Biochemist: The target is a metallophosphoesterase from Bacillales.

Target sequence: MRIDVGNGLDFIGDIHACYDEFLELLSKLGYQKNDNGLYTHPNGRKIVSLGDVMSRGPESIKCMMFFLEHVKAGLAYMIDSNHGWKIARWLDGRKVQLRHGDENVEIEFMEYEKKYGKQKTETLKKNSKHY

Starting minibinder sequence: QDDVSFEVKVVIRGHTFRSKKKKQPLYALSVTFYYVPKKKVTKKEEEEFEKLIDEAIKRVIKEAKELKKELKKELRKQ

Backbone model:
Amino acid sequence: MRIDVGNGLDFIGDIHACYDEFLELLSKLGYQKNDNGLYTHPNGRKIVSLGDVMSRGPESIKCMMFFLEHVKAGLAYMIDSNHGWKIARWLDGRKVQLRHGDENVEIEFMEYEKKYGKQKTETLKKNSKHY
Amino acid sequence: QDDVSFEVKVVIRGHTFRSKKKKQPLYALSVTFYYVPKKKVTKKEEEEFEKLIDEAIKRVIKEAKELKKELKKELRKQ
């Protein structure tokens, strides 16, 4: 009931904020971007993150936004991870030390705020905290 | 009829993708569930199907950890 398997699942690991590489892997697996900007599979396959979506690479926000959008659409699922658990608590305002590449997430949010302003950044943080 | 249930076949395929930005490659385990419904699925059959999927997901996670170990080992040889 919590995961609709459809015609199959693609479990993807070690994304670590490497968004462009993640999209290349999805393309190799047969996913296509539709008119709404969502990645769908012609055979109804869905994406499952094994965790480690953010941190270490340069594109944590892009990866998180991908999964927020696709989970909302029923096209993807995320399994909790050590990195995701720490980042979720950090977004919730808890005193958690970001380490092992997690500090790049903080830098990305600072740069996002500089570009798009506080209001959009706080909205993104609230929408991201459950991941 | 009462003998109609889900028959589930699980097929697992591994994929890797090397990244210039990462020492360890990206990887995916593609899992396909085939089921053969003969009739409308009862609530009990849905619960049993969900249990089989949960077990398959646990197996996929275990296999993903083993694949990661093997990839890490190969990188050390280089």
């Amino acid at each position: 009931m919590r995961i609709d398997v459809g015609n199959g699942l693609d479990f993807i690991g070690d994304i670590h904020a490497c968004y462009d590489e993640f999209l290349e892997l999805l393309s190799k697996l047969g996913y296509q971007k539709n008119d709404n900007g969502l990645y769908t599979h012609p055979n109804g396959r869905k994406i499952v993150s094994l965790g480690d979506v953010m941190s270490r690479g340069p594109e944590s926000i892009k990866c998180m936004m991908f999964f927020l959008e696709h989970v909302k659409a029923g096209l993807a699922y995320m399994i909790d991870s050590n990195h995701g658990w720490k980042i979720a608590r950090w977004l919730d305002g808890r005193k958690v030390q970001l380490r092992h590449g997690d500090e790049n997430v903080e830098i990305e949010f600072m740069e996002y705020e500089k570009k798009y302003g506080k209001q959009k950044t706080e909205t993104l943080k609230k929408n991201s905290k459950h991941y | 009829q009462d003998d109609v249930s889900f028959e589930v076949k699980v097929v697992i395929r591994g994929h890797t993708f090397r990244s210039k930005k990462k020492k360890q490659p990206l990887y995916a385990l593609s899992v396909t569930f085939y089921y053969v419904p003969k009739k409308k699925v009862t609530k009990k059959e849905e619960e049993e199907f969900e249990k089989l999927i949960d077990e398959a997901i646990k197996r996929v996670i275990k296999e993903a950890k083993e694949l990661k170990k093997e990839l890490k080992k190969e990188l050390r040889k280089q």

Structural biologist: Every structure and change in binding here is computed, not measured.

Biochemist: The first round is K58N, in the binder's helix. What happens?

Structural biologist: Binder Lys58 has no consistent contact with the target, and the mutation is predicted to be harmless. Asparagine finds no partner either, though the binder shifts. The starting design remains the current lead.

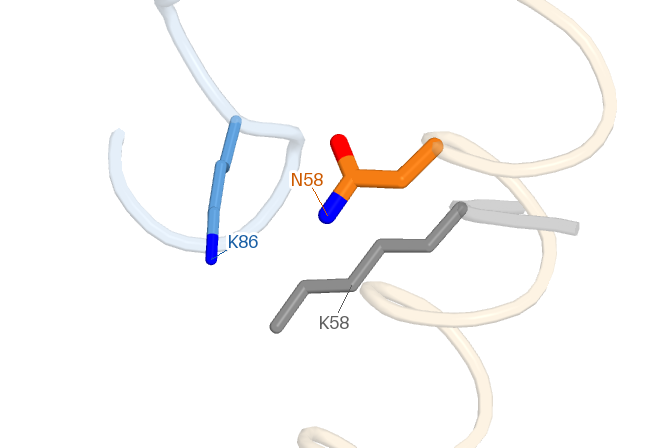
K58N near target Lys86, with the old side chain in gray, the new one in orange and the target in blue. Each close-up shows one of several predicted models, with close polar atoms joined by dashes; the discussion ignores those that don't recur across predictions.

Biochemist: What about F17L, in the binder's first strand?

Structural biologist: Phe17 rests against target Glu21, Glu24 and Lys28. Leucine comes out ahead in the prediction and joins the current lead. It keeps those partners, while a shift lets binder Lys21 form salt bridges with target Glu21 and Glu59, at the cost of some packing along the second strand. A smaller hydrophobic side chain may settle more easily against the carbon stems of these charged residues.

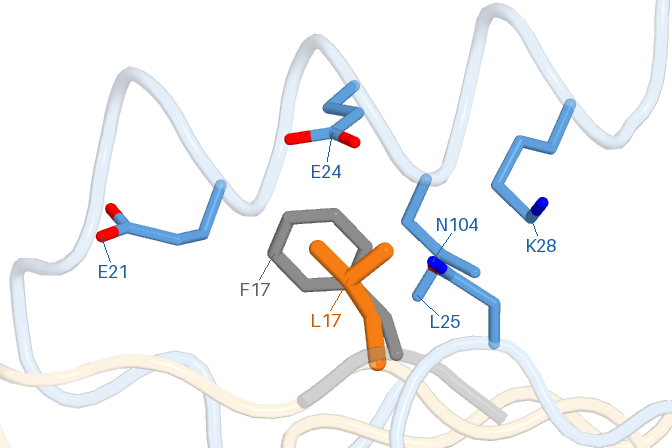
F17L beside target Glu21, Glu24, Leu25 and Lys28, with the old binder laid onto the new pose.

Biochemist: And R59K, in the helix?

Structural biologist: Binder Arg59 only grazes target Tyr112. The mutation ranks about level and is left out. The pose moves and lysine makes no lasting contact, so that light touch probably contributes little.

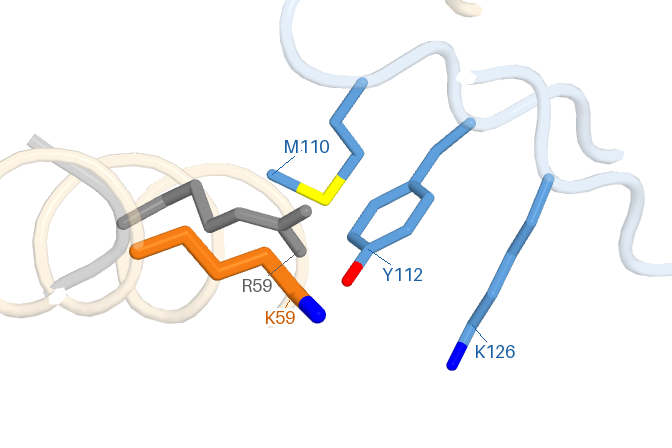
R59K with target Met110, Tyr112 and Lys126.

Biochemist: How does D3N fare, in the loop at the binder's N-terminus?

Structural biologist: Asp3 just brushes target Lys118. Predicted binding hardly changes, so the current lead stands. Asparagine has no regular partner, and the shifted binder loses its salt bridge to target Glu59, which suggests that bridge is dispensable.

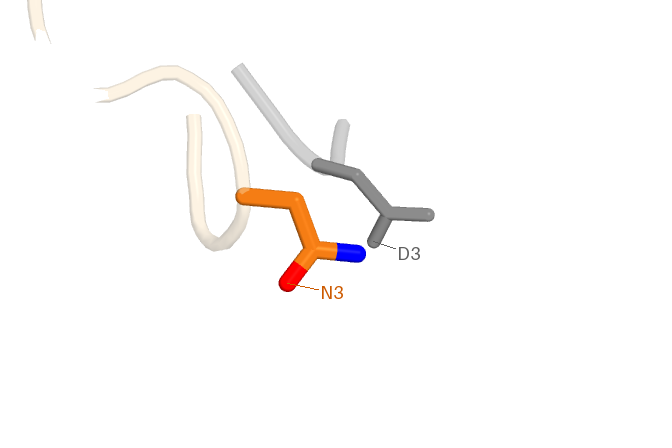
D3N, with no target residue close enough to draw.

Biochemist: What does V8I do?

Structural biologist: Val8, in a binder loop, leans on target Tyr116. Isoleucine is expected neither to help nor to hurt, and valine stays. The Tyr116 contact disappears as the binder moves, while its Lys58 meets target Leu91, perhaps in compensation.

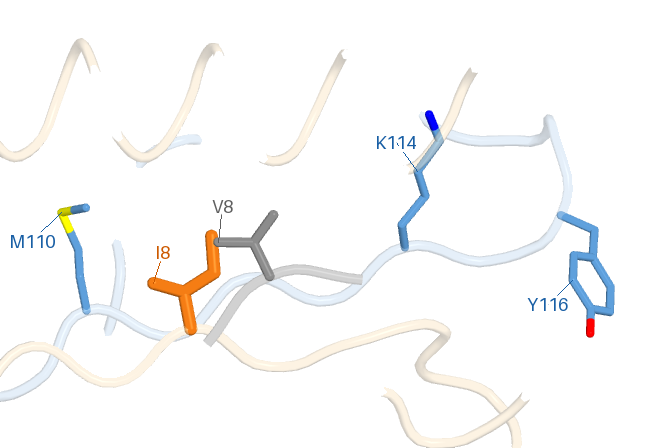
V8I with target Met110, Lys114 and Tyr116.

Biochemist: I61R puts a charge on the helix. What follows?

Structural biologist: In the current lead, Ile61 has no stable hold on the target. The two designs rank about equally, so isoleucine is kept. Arginine skims target Ile79 and Asp80, but in a different pose, so the tie says little about the original site.

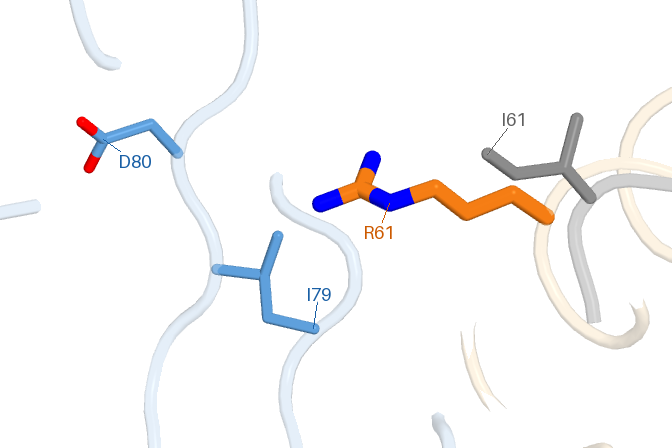
I61R near target Ile79 and Asp80, with the old binder laid onto the new pose.

Biochemist: And V31A, in the binder's second strand?

Structural biologist: Val31 packs against target Phe11, and its backbone hydrogen-bonds to target Arg45 and the backbone of Leu9. Alanine ranks far better and is carried forward with Leu17. All those contacts survive. As the pose adjusts, binder Phe33 regains packing with target Leu9, and binder Lys22 gains a hydrogen bond to target His16. Valine usually suits strands better, so I infer that space is tight here and a lone methyl group lets the strand seat more comfortably.

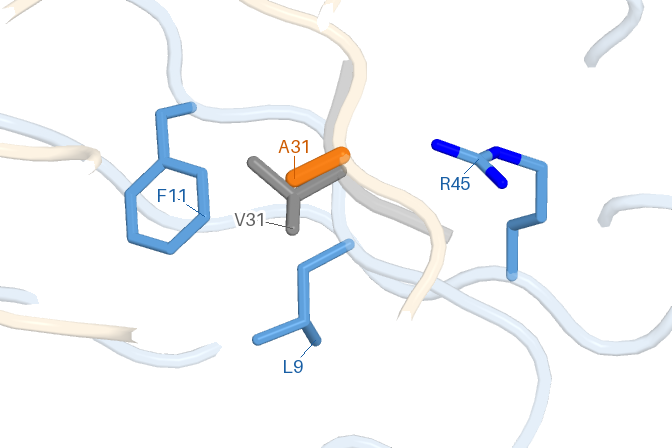
V31A with target Leu9, Phe11 and Arg45.

Biochemist: Further along that strand, what about F33Q?

Structural biologist: Binder Phe33 lies against target Val5 and Leu9. With glutamine, the design is far less likely to bind, by the model, and is set aside. No reliable pose emerges. A polar amide is presumably a poor substitute for a broad ring covering two hydrophobic side chains.

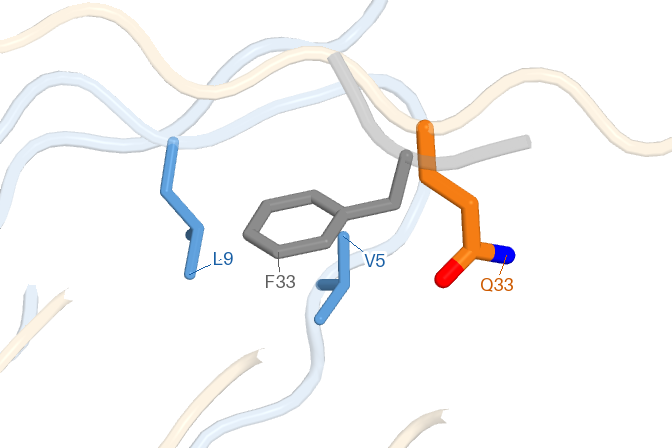
F33Q with target Val5 and Leu9.

Biochemist: How about Y27R, toward the strand's other end?

Structural biologist: Binder Tyr27 pairs its backbone with target Gly13 and packs against Gly13, Asp14 and Leu50. The mutation is expected to hurt badly, so tyrosine stays. Arginine keeps the backbone bond, but in a different pose, touching target Leu91 and forming a salt bridge with Asp92. That charge pair apparently cannot replace a flat ring lying over the glycine and its neighbors.

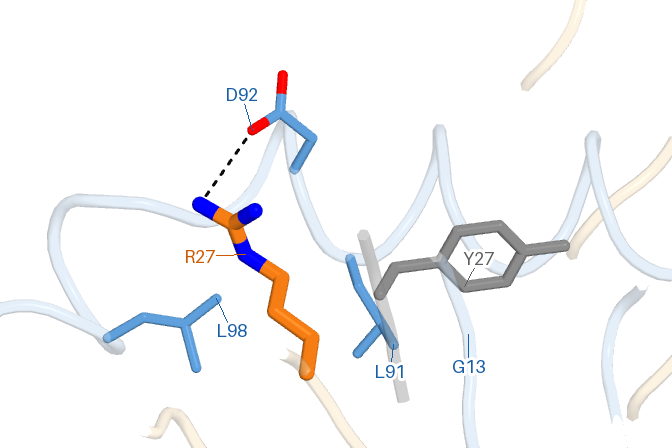
Y27R with target Gly13, Leu91, Asp92 and Leu98, the old binder laid onto the new pose.

Biochemist: What happens with F33V?

Structural biologist: This again replaces the binder ring that covers target Val5 and Leu9. Valine comes out far behind in the prediction and is dropped. The binder cannot be placed with confidence. Hydrophobicity alone seems insufficient, perhaps because valine offers too little surface.

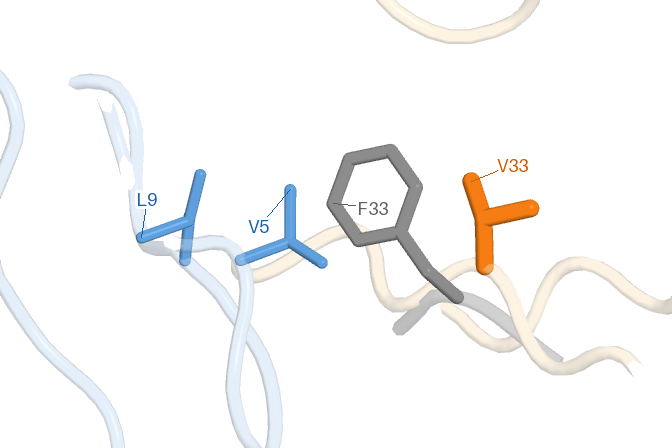
F33V near target Val5 and Leu9, with the variant laid onto the earlier pose.

Biochemist: K68E reverses a charge on the helix. What is the result?

Structural biologist: Binder Lys68 forms salt bridges with target Asp14 and Asp52. The reversal is predicted to be harmless, though it is not adopted. Glutamate still touches Asp14, now with like charges close by, and binder Ile61 picks up target Leu50. The contacts don't readily explain the tie, but salt bridges can be worth little when water competes for the charges.

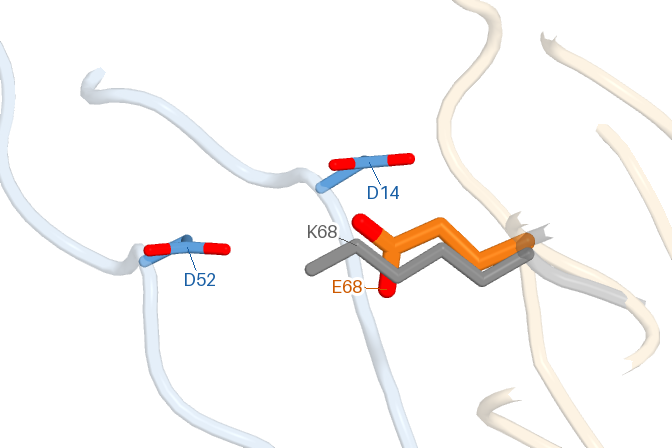
K68E beside target Asp14 and Asp52.

Biochemist: And F33M?

Structural biologist: The starting point is still binder Phe33 against target Val5 and Leu9. Methionine ranks far worse, leaving the current lead unchanged. It makes only glancing contact with target Asp4 and Asn7, and the shifted binder's helix loses packing against target Ile3 and Val5. Taken with glutamine and valine, this suggests the site needs the breadth and rigidity of a ring.

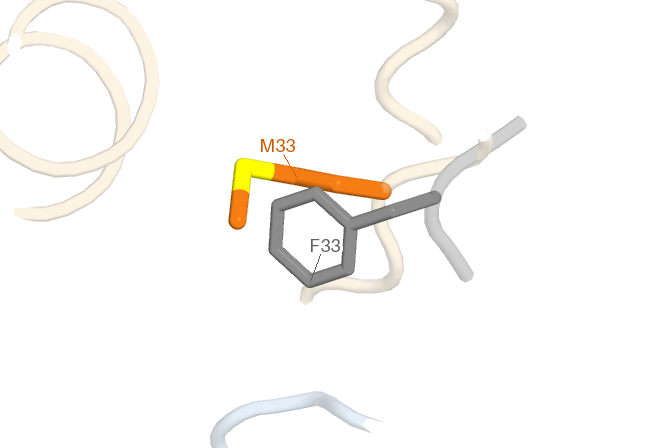
F33M, with the old binder laid onto the new pose and no target residue close enough to draw.

Biochemist: What about L29I, in the middle of the second strand?

Structural biologist: Binder Leu29 shares a backbone hydrogen bond with target Phe11. The mutation is predicted to be helpful and enters the current lead. Isoleucine keeps that bond, and binder Ile61 now packs against target Leu50. Beta-branched side chains favor strands, so isoleucine may steady the pairing at a position with room for it.

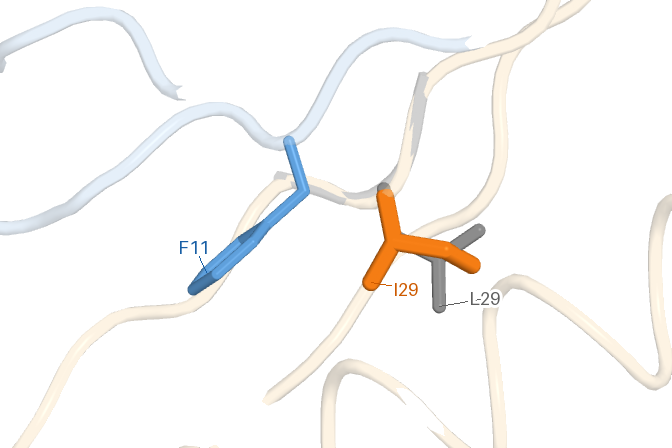
L29I beside target Phe11.

Biochemist: How does T32D do, on the same strand?

Structural biologist: Binder Thr32 hydrogen-bonds to target Arg45. The prediction is essentially a draw, and threonine remains. Aspartate makes a salt bridge with that arginine, so one polar interaction seems to stand in for another.

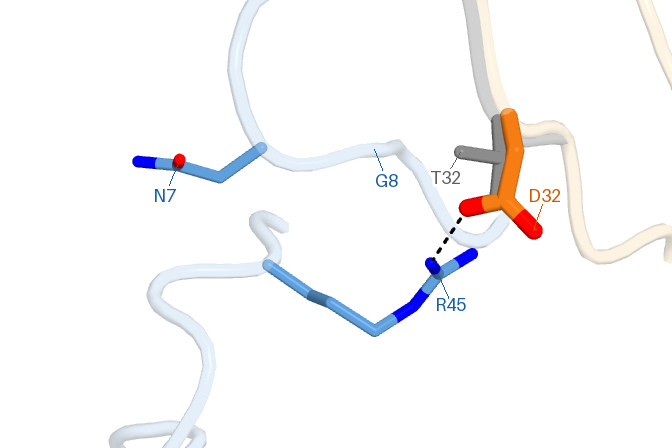
T32D with target Asn7, Gly8 and Arg45.

Biochemist: And K62E, on the helix?

Structural biologist: Binder Lys62 has no persistent partner on the target. The mutation is predicted to be very harmful and is discarded. Glutamate has no partner either, but binder Asp54 loses its salt bridge to target Arg2, and binder Ile61 leaves target Leu50. The effect may be indirect, through the helix's charge balance; contacts at position 62 don't explain it.

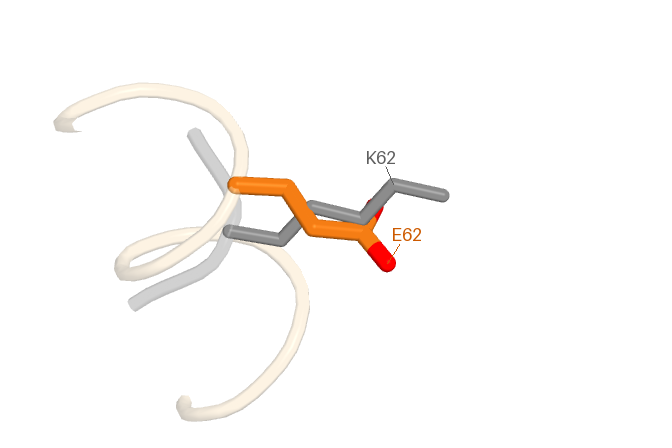
K62E, with no target residue near enough to show.

Biochemist: What does K58N do on the current lead?

Structural biologist: Binder Lys58 again lacks a steady target contact. The ranking barely moves, and lysine is retained. Asparagine engages nothing either, consistent with a position that contributes little.

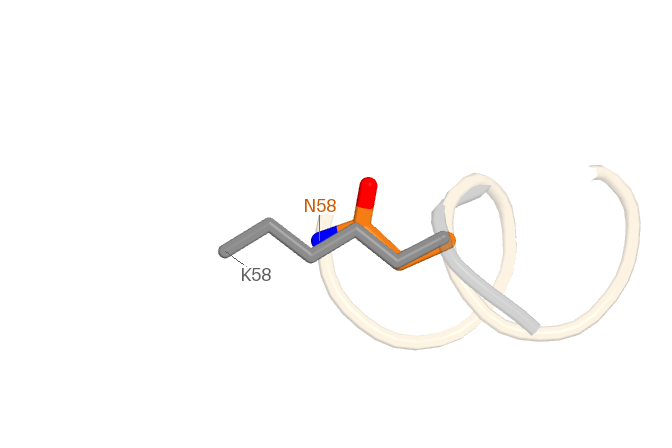
K58N, with no target residue within drawing range.

Biochemist: Which design is best overall?

Structural biologist: The one carrying F17L, V31A and L29I. It ranks far better than the start, and its interface is predicted with confidence.

Final sequence: QDDVSFEVKVVIRGHTLRSKKKKQPLYAISATFYYVPKKKVTKKEEEEFEKLIDEAIKRVIKEAKELKKELKKELRKQ

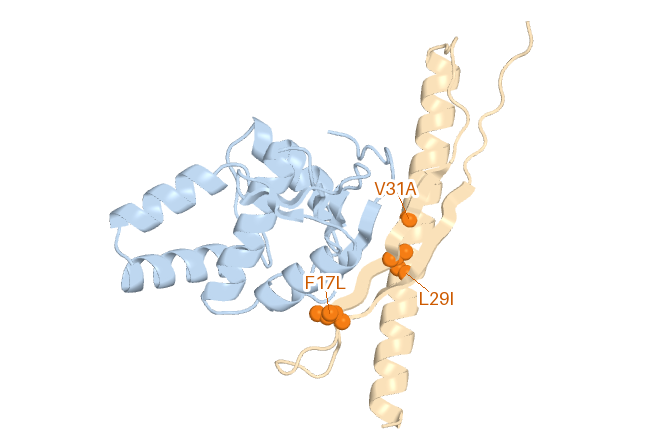
The final complex, with the target pale blue, the binder pale orange and the side chains changed by F17L, L29I and V31A as orange spheres.

Biochemist: So what does this target want from a binder?

Structural biologist: The predictions favor a strand whose residues 27, 29 and 31 pair with the backbone of target Gly13, Phe11 and Leu9. They prefer isoleucine to leucine at 29 and, strongly, alanine to valine at 31. Aromatic rings appear to anchor both ends: binder Tyr27 over target Gly13, Asp14 and Leu50, and binder Phe33 over target Val5 and Leu9.

Around that strand, leucine is favored over phenylalanine at binder position 17, against the target helix bearing Glu21 and Lys28. The binder's own helix covers target Phe11 with hydrophobic Ile57, Val60 and Ile61, and either threonine or aspartate at binder position 32 suits target Arg45.

The model argues against glutamine, valine or methionine at binder position 33, arginine at 27, and glutamate at 62. Adding a salt bridge at 32 or removing those at 68 changes little, so the predictions favor attending first to close strand pairing and well-fitted hydrophobic side chains.